# Reading a nanobody interface, swap by swap

A lone phenylalanine sits on a strand of our target, a multi-ubiquitin domain-containing protein from Gammaproteobacteria, in a site that also includes a helix and an acidic loop. What should a nanobody offer such a surface?

Target sequence: MQHEHGNKGQGAEHQPETKHIIVNARQKPFDGDRITYQQVVALAFPGDDNPEIIYTVSFVGPNILDGTLAEGQSVAIRNGMKFDVKKTNRS

Starting nanobody: QLQLVESGGGLVQAGGSMRLSCAASGSIEYMNMGWHRQAPGKQRELVAAIFLSFTLYDDSVKGRFTISRDNTKNTVYLQMNSLKVEDTAVYYCARIPDGFSSSNSYWGQGTQVTVSS

Here is the predicted structure of the unmutated complex.
Amino acid sequence: MQHEHGNKGQGAEHQPETKHIIVNARQKPFDGDRITYQQVVALAFPGDDNPEIIYTVSFVGPNILDGTLAEGQSVAIRNGMKFDVKKTNRS
Amino acid sequence: QLQLVESGGGLVQAGGSMRLSCAASGSIEYMNMGWHRQAPGKQRELVAAIFLSFTLYDDSVKGRFTISRDNTKNTVYLQMNSLKVEDTAVYYCARIPDGFSSSNSYWGQGTQVTVSS
């Protein structure tokens, strides 16, 4: 398996491509094939730094099953995916 | 295609400071960018990452290293303070499109940082 074959600073197999996704009803650009929980939260609530808040992240999109993201997880993205991010409190 | 060029490495005394730069050939504004390092005999490890206002640091560098970026110059920085011999490594700038996974990550050629006692 050539895990690093296309990612060495020369002739990379993946090229930058901005996708457009919807986060809390707003269109957001994102460069990447996968988006993490933390990245979705950063798009939804830029600059939020309260460590007591837990975010719930759900998503839907064309030709994919609805789902949720938890901390440490990521999901493959496509143009037109929609994310809903809500703040929840720990008791 | 995106090109990443690291600079700023070299020799520095323990306790000293150094700033690494990573110039990108295009916009990085909505990219997940980071710095990894690889010391001799060790696996490459994430040092710091930045996406929008979100930053992430390895515990070994918290409080000493600061990642930042200048979107108008398409440049990512790693400010390294209070350097220790253990920080000696090749440092790689990276575009990380698959979360923080090394899959499909795109790396520069690396810049050597050597910390002498």

The structures and binding outcomes that follow all come from computation, and none has been measured. Residues are numbered sequentially along each chain, without an antibody numbering scheme, and CDR1 to CDR3 are the nanobody's variable loops. Each round makes one or more swaps in the incumbent, the best binder so far, and compares the variant with it.

## Round 1: P97H

Problem: In CDR3, binder Pro97 makes backbone hydrogen bonds with target Asp33 and Arg34. What does P97H do?

Solution: The variant ranks lower, and the starting design stays. No reliable bound structure emerges, so we can only suppose that proline's rigidity helps hold this version of the loop in shape.

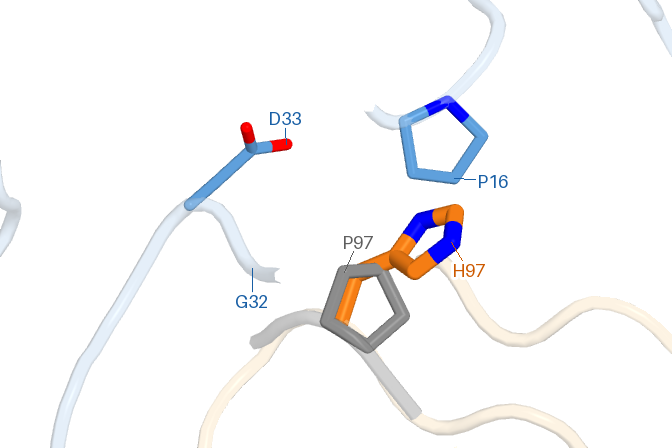
P97H near target Pro16, Gly32 and Asp33, with the old side chain gray, the new one orange and target residues blue. Throughout, dashed lines are the polar contacts of just the one model drawn; the discussion ignores those that don't recur across predictions.

## Round 2: Y30P

Problem: Binder Tyr30, in CDR1, rests against target Pro29 and Leu43 and pairs its backbone with that of target Asp31. How does Y30P fare?

Solution: It is predicted to be severely damaging, and its placement is uncertain. Proline has neither an aromatic ring nor a backbone amide hydrogen, so both packing and pairing may suffer.

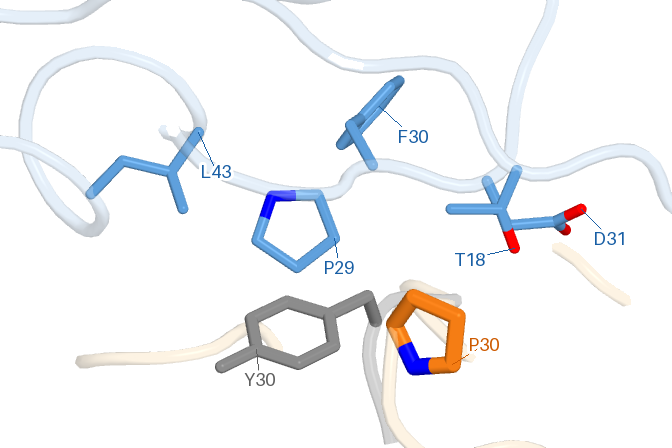
Y30P overlaid on the incumbent's pose, beside target Pro29, Asp31 and Leu43.

## Round 3: S105A

Problem: Binder Ser105, in CDR3, has no lasting contact with the target. Does removing its hydroxyl through S105A matter?

Solution: The variant outperforms by a wide margin in silico and becomes the incumbent. The binder repositions, yet Ala105 only grazes target Gln10, too little to explain so large a gain.

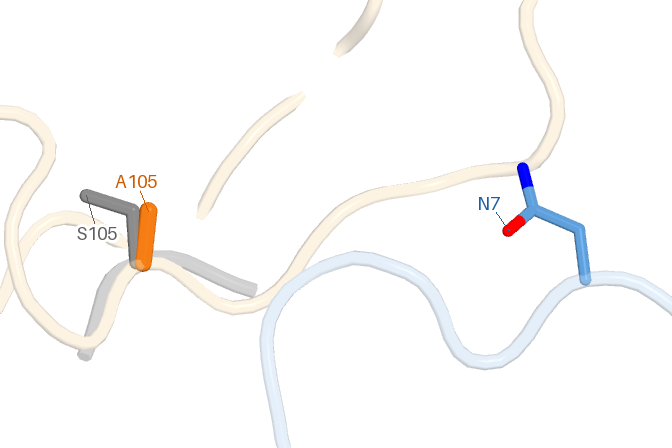
S105A with target Asn7.

## Round 4: F100L and A105R

Problem: In CDR3, binder Phe100 lies against target Thr36, while Ala105 brushes target Gln10. What follows from F100L with A105R?

Solution: The pair ranks far lower and yields no dependable pose. Leucine may cover less surface than the ring, or arginine may be too bulky for its position. Either could be responsible.

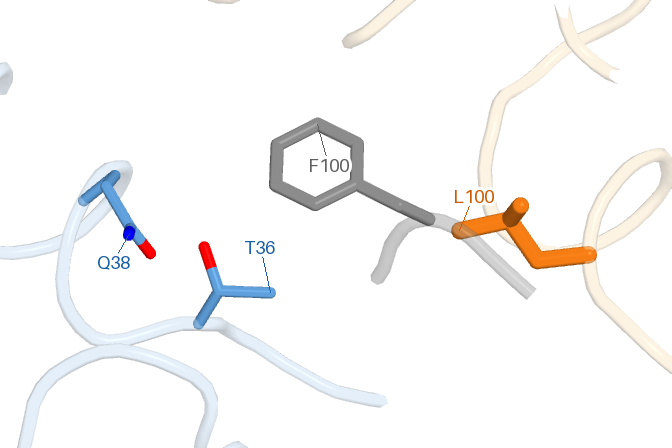
F100L overlaid on the incumbent's pose, near target Thr36 and Gln38.

## Round 5: M31S and P97L

Problem: Binder Met31, in CDR1, touches target Pro16 and Asp31, and Pro97 pairs with the target backbone at Asp33 and Arg34. Where do M31S and P97L leave the design?

Solution: It ranks about level, so the swaps are predicted to be tolerated but are not kept. In a shifted pose, Ser31 hydrogen-bonds to target Asp31, while Leu97 retains the backbone pairing and leans on target Gly32 and Asp33. The new contacts may simply offset the lost methionine packing.

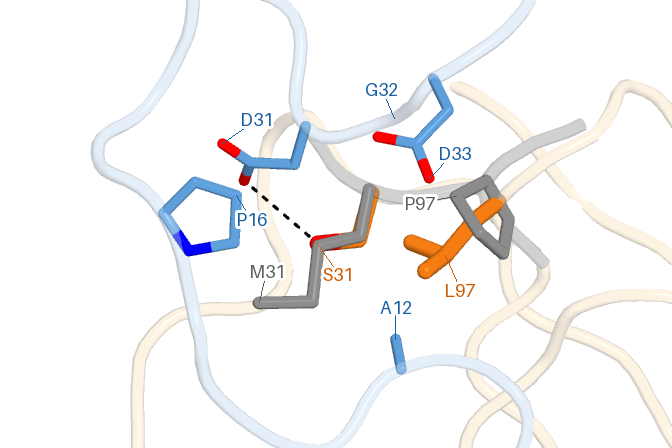
M31S and P97L among target Pro16, Asp31, Gly32 and Asp33.

## Round 6: F51M and D98Y

Problem: Binder Phe51, in CDR2, nestles among target Phe30, Gln39, Ala42 and Leu43. Binder Asp98, in CDR3, touches target Arg34 and sits near the like-charged Asp33. What about F51M with D98Y?

Solution: This is computed to be highly unfavorable, with no trustworthy complex. Flexible methionine may replace the ring poorly, and tyrosine may not suit the charged loop, but their effects cannot be separated.

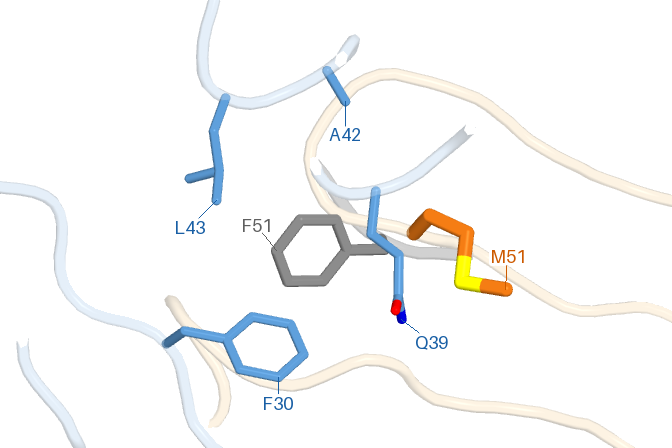
F51M overlaid on the incumbent's pose, among target Phe30, Gln39, Ala42 and Leu43.

## Round 7: M31S and F54Y

Problem: Binder Met31 contacts target Pro16 and Asp31, and Phe54, in CDR2, lies against target Gln38. What happens when M31S accompanies F54Y?

Solution: The variant is expected to be a stronger binder, and both swaps join the incumbent. Ser31 hydrogen-bonds to target Asp31, Tyr54 stays on target Gln38, and as the pose adjusts, binder Arg95 gains a hydrogen bond to target Gln15. Hydroxyls plausibly suit these polar neighbors, though neither swap can take sole credit.

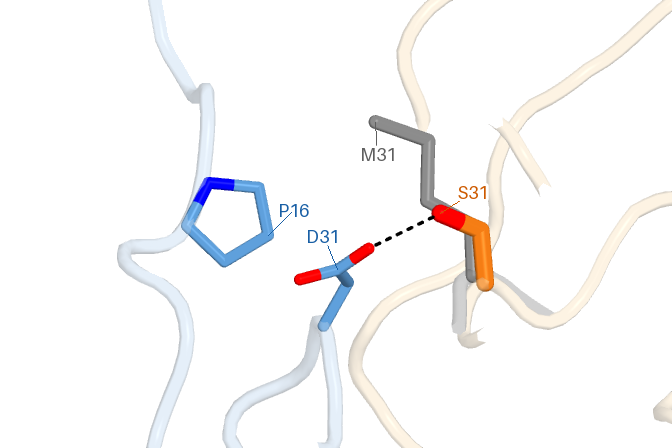
M31S beside target Pro16 and Asp31.

## Round 8: L52A and S53G

Problem: In CDR2, binder Leu52 covers Ala42 and Leu43 on the target helix, and Ser53 just reaches target Gly47. What comes of trimming both with L52A and S53G?

Solution: The design underperforms badly in silico. The binder moves, Ala52 scarcely meets target Ala42, and Gly53 holds no contact. Binder Phe51 also loses target Ala42, suggesting that the trimming loosens the wider hydrophobic patch.

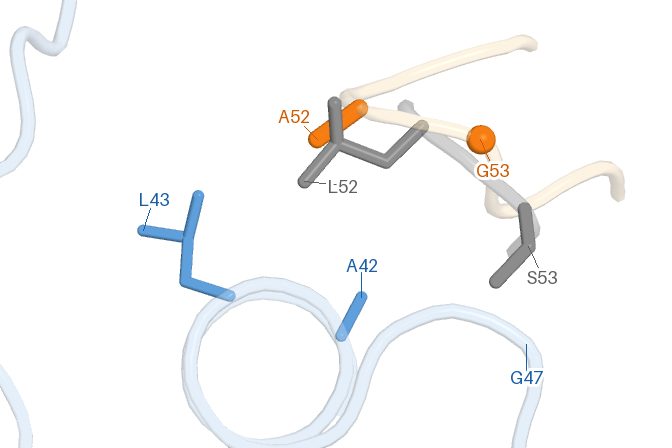
L52A and S53G with target Ala42, Leu43 and Gly47.

## Round 9: L52K and F100D

Problem: Binder Leu52 sits on target Ala42 and Leu43, while Phe100 now touches target Thr36, Gly72 and Gln73. How are the charges of L52K and F100D received?

Solution: A much weaker binder is expected, and no convincing pose is found. Burying charges where nonpolar groups sat probably costs too much, since they must shed their water.

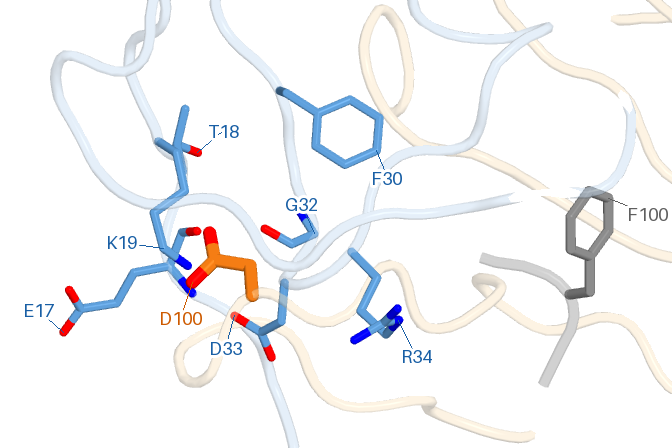
F100D overlaid on the incumbent's pose, with target residues including Lys19, Phe30, Asp33 and Arg34.

## Round 10: Y30R and L52Q

Problem: Binder Tyr30 contacts target Pro29 and Leu43, and binder Leu52 contacts target Ala42 and Leu43. What do the long polar side chains of Y30R and L52Q bring?

Solution: They rank far lower. In the altered pose, Arg30 keeps target Pro29 and the backbone bond to Asp31 but loses Leu43, while Gln52 retains only target Leu43. Binder Ser31 and Arg95 also lose hydrogen bonds. Poorer nonpolar cover of the helix is a likely cause.

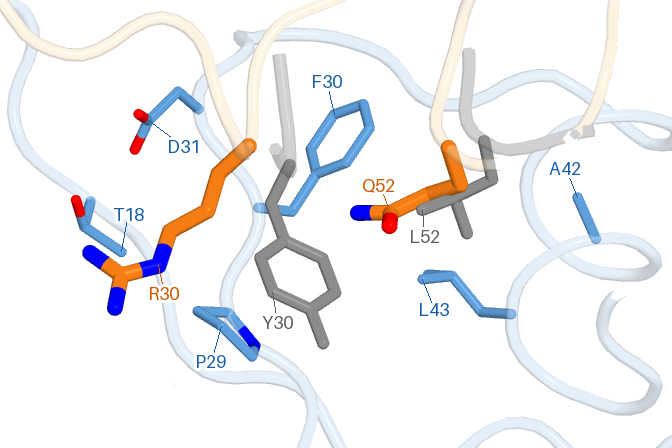
Y30R and L52Q near target Pro29, Asp31, Ala42 and Leu43.

## Round 11: P97L and D98G

Problem: Besides its backbone pairing, binder Pro97 now touches target Pro16 and Gly32. Binder Asp98 rests on target Arg34, close to Asp33. How do P97L and D98G compare?

Solution: The pair is computed to be unfavorable. As the binder shifts, Leu97 keeps the pairing but leaves target Pro16, and Gly98 hardly reaches target Arg34. Removing a proline while adding a glycine may make the loop too flexible, despite new hydrogen bonds elsewhere.

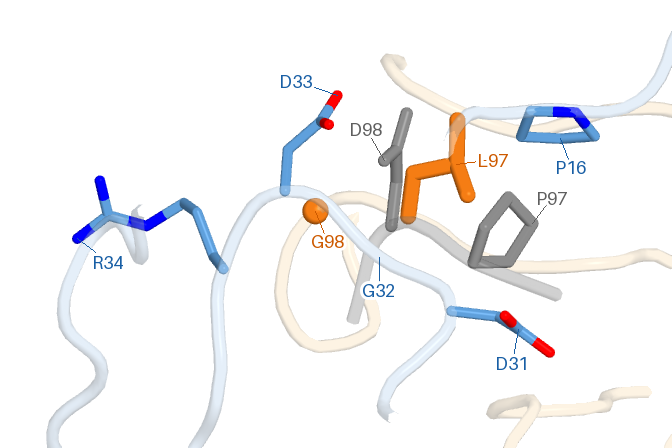
P97L and D98G beside target Pro16, Gly32, Asp33 and Arg34.

## Round 12: Y30D and R95M

Problem: Binder Tyr30 lies over target Pro29 and Leu43. Binder Arg95, in CDR3, hydrogen-bonds to target Gln15 and touches Pro16. What is the effect of Y30D with R95M?

Solution: It is predicted to be very damaging, and the binding geometry is unresolved. Beyond any lost contacts, both swaps make the binder more negative, which may sit badly with target Asp31 and Asp33.

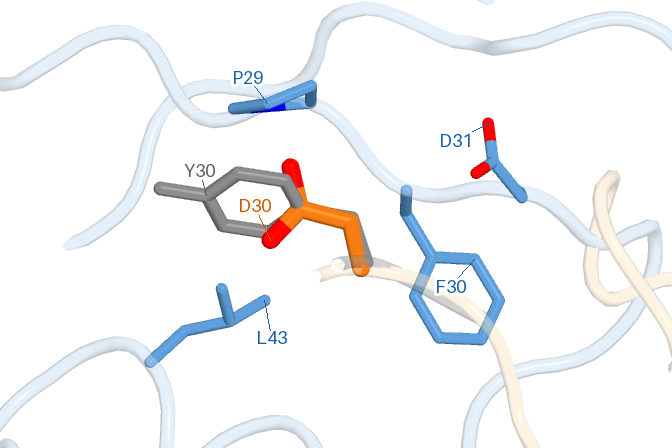
Y30D overlaid on the incumbent's pose, near target Pro29, Asp31 and Leu43.

## Round 13: N32T and P97H

Problem: Binder Asn32, in CDR1, skims target Gln39. Binder Pro97 touches target Pro16 and Gly32 and pairs with Asp33 and Arg34. What do N32T and P97H do together?

Solution: They rank higher, giving a new incumbent. Thr32 hydrogen-bonds to target Gln39, and His97 lies against target Gln15 and Pro16 with its backbone pairing intact. The pose shifts, adding hydrogen bonds from binder Asn104 to target Asp33 and from binder Ala105's backbone to target Ala12. Since P97H alone ranks lower in round 1, either its effect depends on the surrounding swaps or Thr32 outweighs its cost.

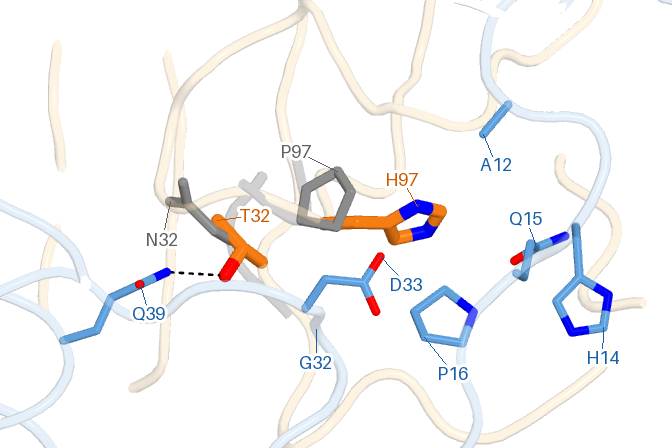
N32T and P97H with target Gln15, Pro16, Asp33 and Gln39.

## Round 14: F51W

Problem: Binder Phe51 occupies the space between target Phe30, Gln39, Ala42 and Leu43. How does the larger ring of F51W perform?

Solution: It underperforms in silico. Trp51 reaches the same residues, but the binder moves, its Tyr30 losing target Leu43 and its Leu52 losing target Ala42. The extra bulk seems to lift these neighbors off the helix.

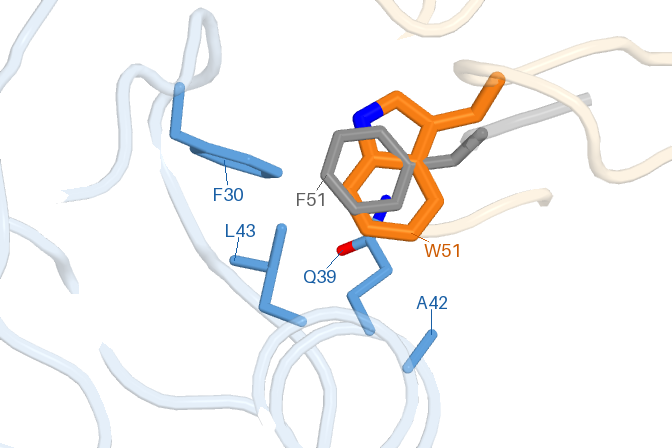
F51W among target Phe30, Gln39, Ala42 and Leu43.

## Round 15: Y30R and F51A

Problem: Binder Tyr30 meets target Pro29 and Leu43, while Phe51 bridges target Phe30 and the helix. What should we expect of Y30R with F51A?

Solution: The variant ranks far lower and cannot be placed with confidence. Alanine probably leaves a gap where the ring sat, and arginine may be a poor partner for target Leu43.

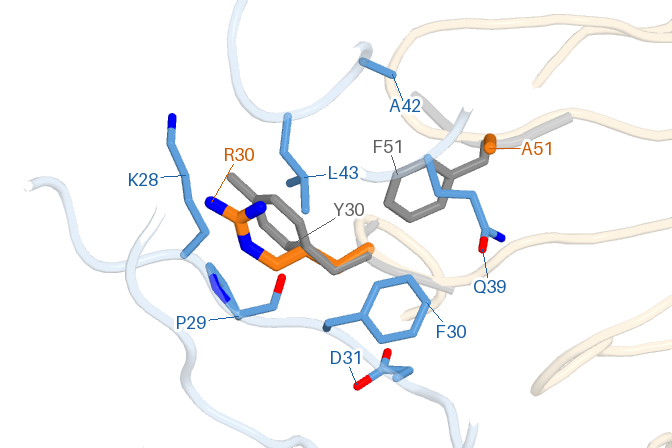
Y30R and F51A overlaid on the incumbent's pose, with target Pro29, Phe30, Gln39 and Leu43.

## Round 16: D98I

Problem: Binder Asp98 touches target Arg34 but lies close to the negative charge of target Asp33. What does neutralizing it with D98I do?

Solution: The swap is computed to be strongly unfavorable. Ile98 still touches target Arg34, but binder His97 and Gly99 lose their backbone bonds to it, and binder Asn104 loses its bond to target Asp33. Aspartate may support a loop shape that branched isoleucine disturbs, outweighing any relief from repulsion.

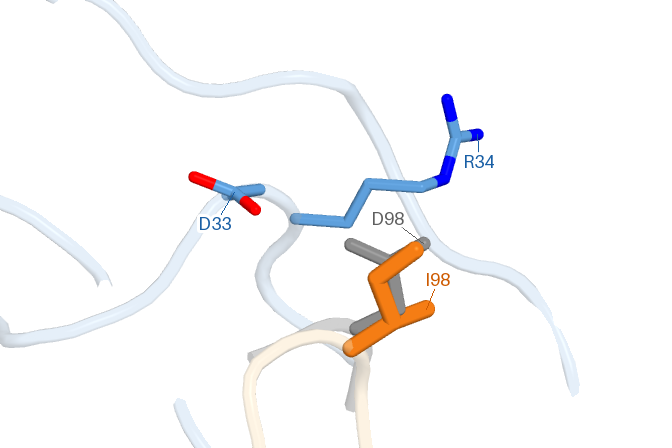
D98I beside target Asp33 and Arg34.

## Round 17: F51R and L52V

Problem: Binder Phe51 and Leu52 share target Ala42 and Leu43, and the ring also meets target Phe30 and Gln39. How does F51R with L52V fare?

Solution: It is expected to be a far weaker binder, with no credible pose. A charge in this largely nonpolar patch is a plausible cause, and valine's shorter reach may contribute.

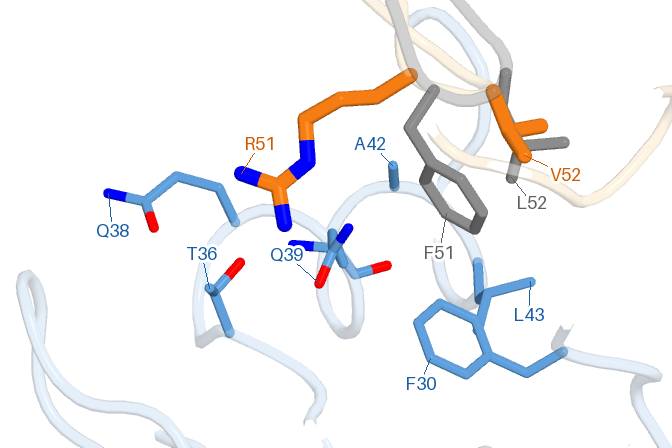
F51R and L52V overlaid on the incumbent's pose, among target Phe30, Gln39, Ala42 and Leu43.

## The resulting design

The best design overall is the incumbent from round 13. It carries M31S, N32T, F54Y, P97H and S105A, ranks far higher than the start, and has a confidently predicted interface.

Final nanobody: QLQLVESGGGLVQAGGSMRLSCAASGSIEYSTMGWHRQAPGKQRELVAAIFLSYTLYDDSVKGRFTISRDNTKNTVYLQMNSLKVEDTAVYYCARIHDGFSSSNAYWGQGTQVTVSS

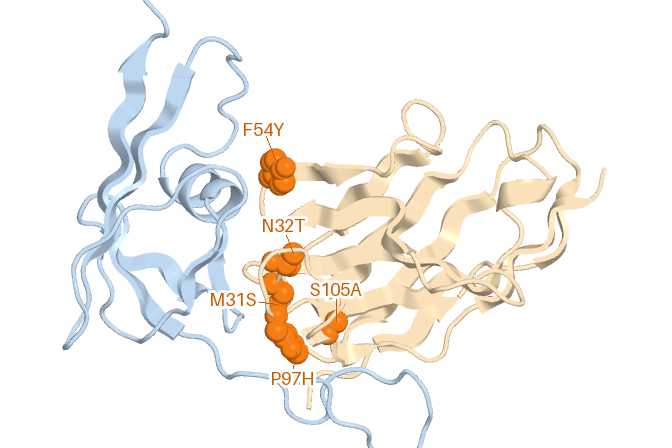
The whole final complex, with the target pale blue, the binder pale orange and side chains that differ from the start as orange spheres.

## What does this target want?

The predictions favor a hydrophobic core of binder Tyr30, Phe51 and Leu52, covering target Pro29, Phe30, Ala42 and Leu43. That means an aromatic ring at 30, a ring of phenylalanine's size at 51 and leucine's nonpolar reach at 52. Every variant altering these positions ranks lower, although most carry a second swap.

They also favor a CDR3 backbone paired with target Asp33 and Arg34. Binder position 97 can keep that pairing as proline, leucine or histidine, depending on context, whereas Asp98 is best retained despite its like-charged neighbor. Binder Arg95 and Phe100 also appear worth keeping, on the evidence of paired swaps only.

Around the core, the favored binder has small hydrogen-bonding side chains at 31 and 32, facing target Asp31 and Gln39, and tyrosine at 54, though none of these is tested alone. Alanine at 105 is the only gain isolated by a single swap, and its cause is unclear. The predictions disfavor charging, shrinking or enlarging the core, placing proline at 30, and disturbing the backbone pairing of CDR3.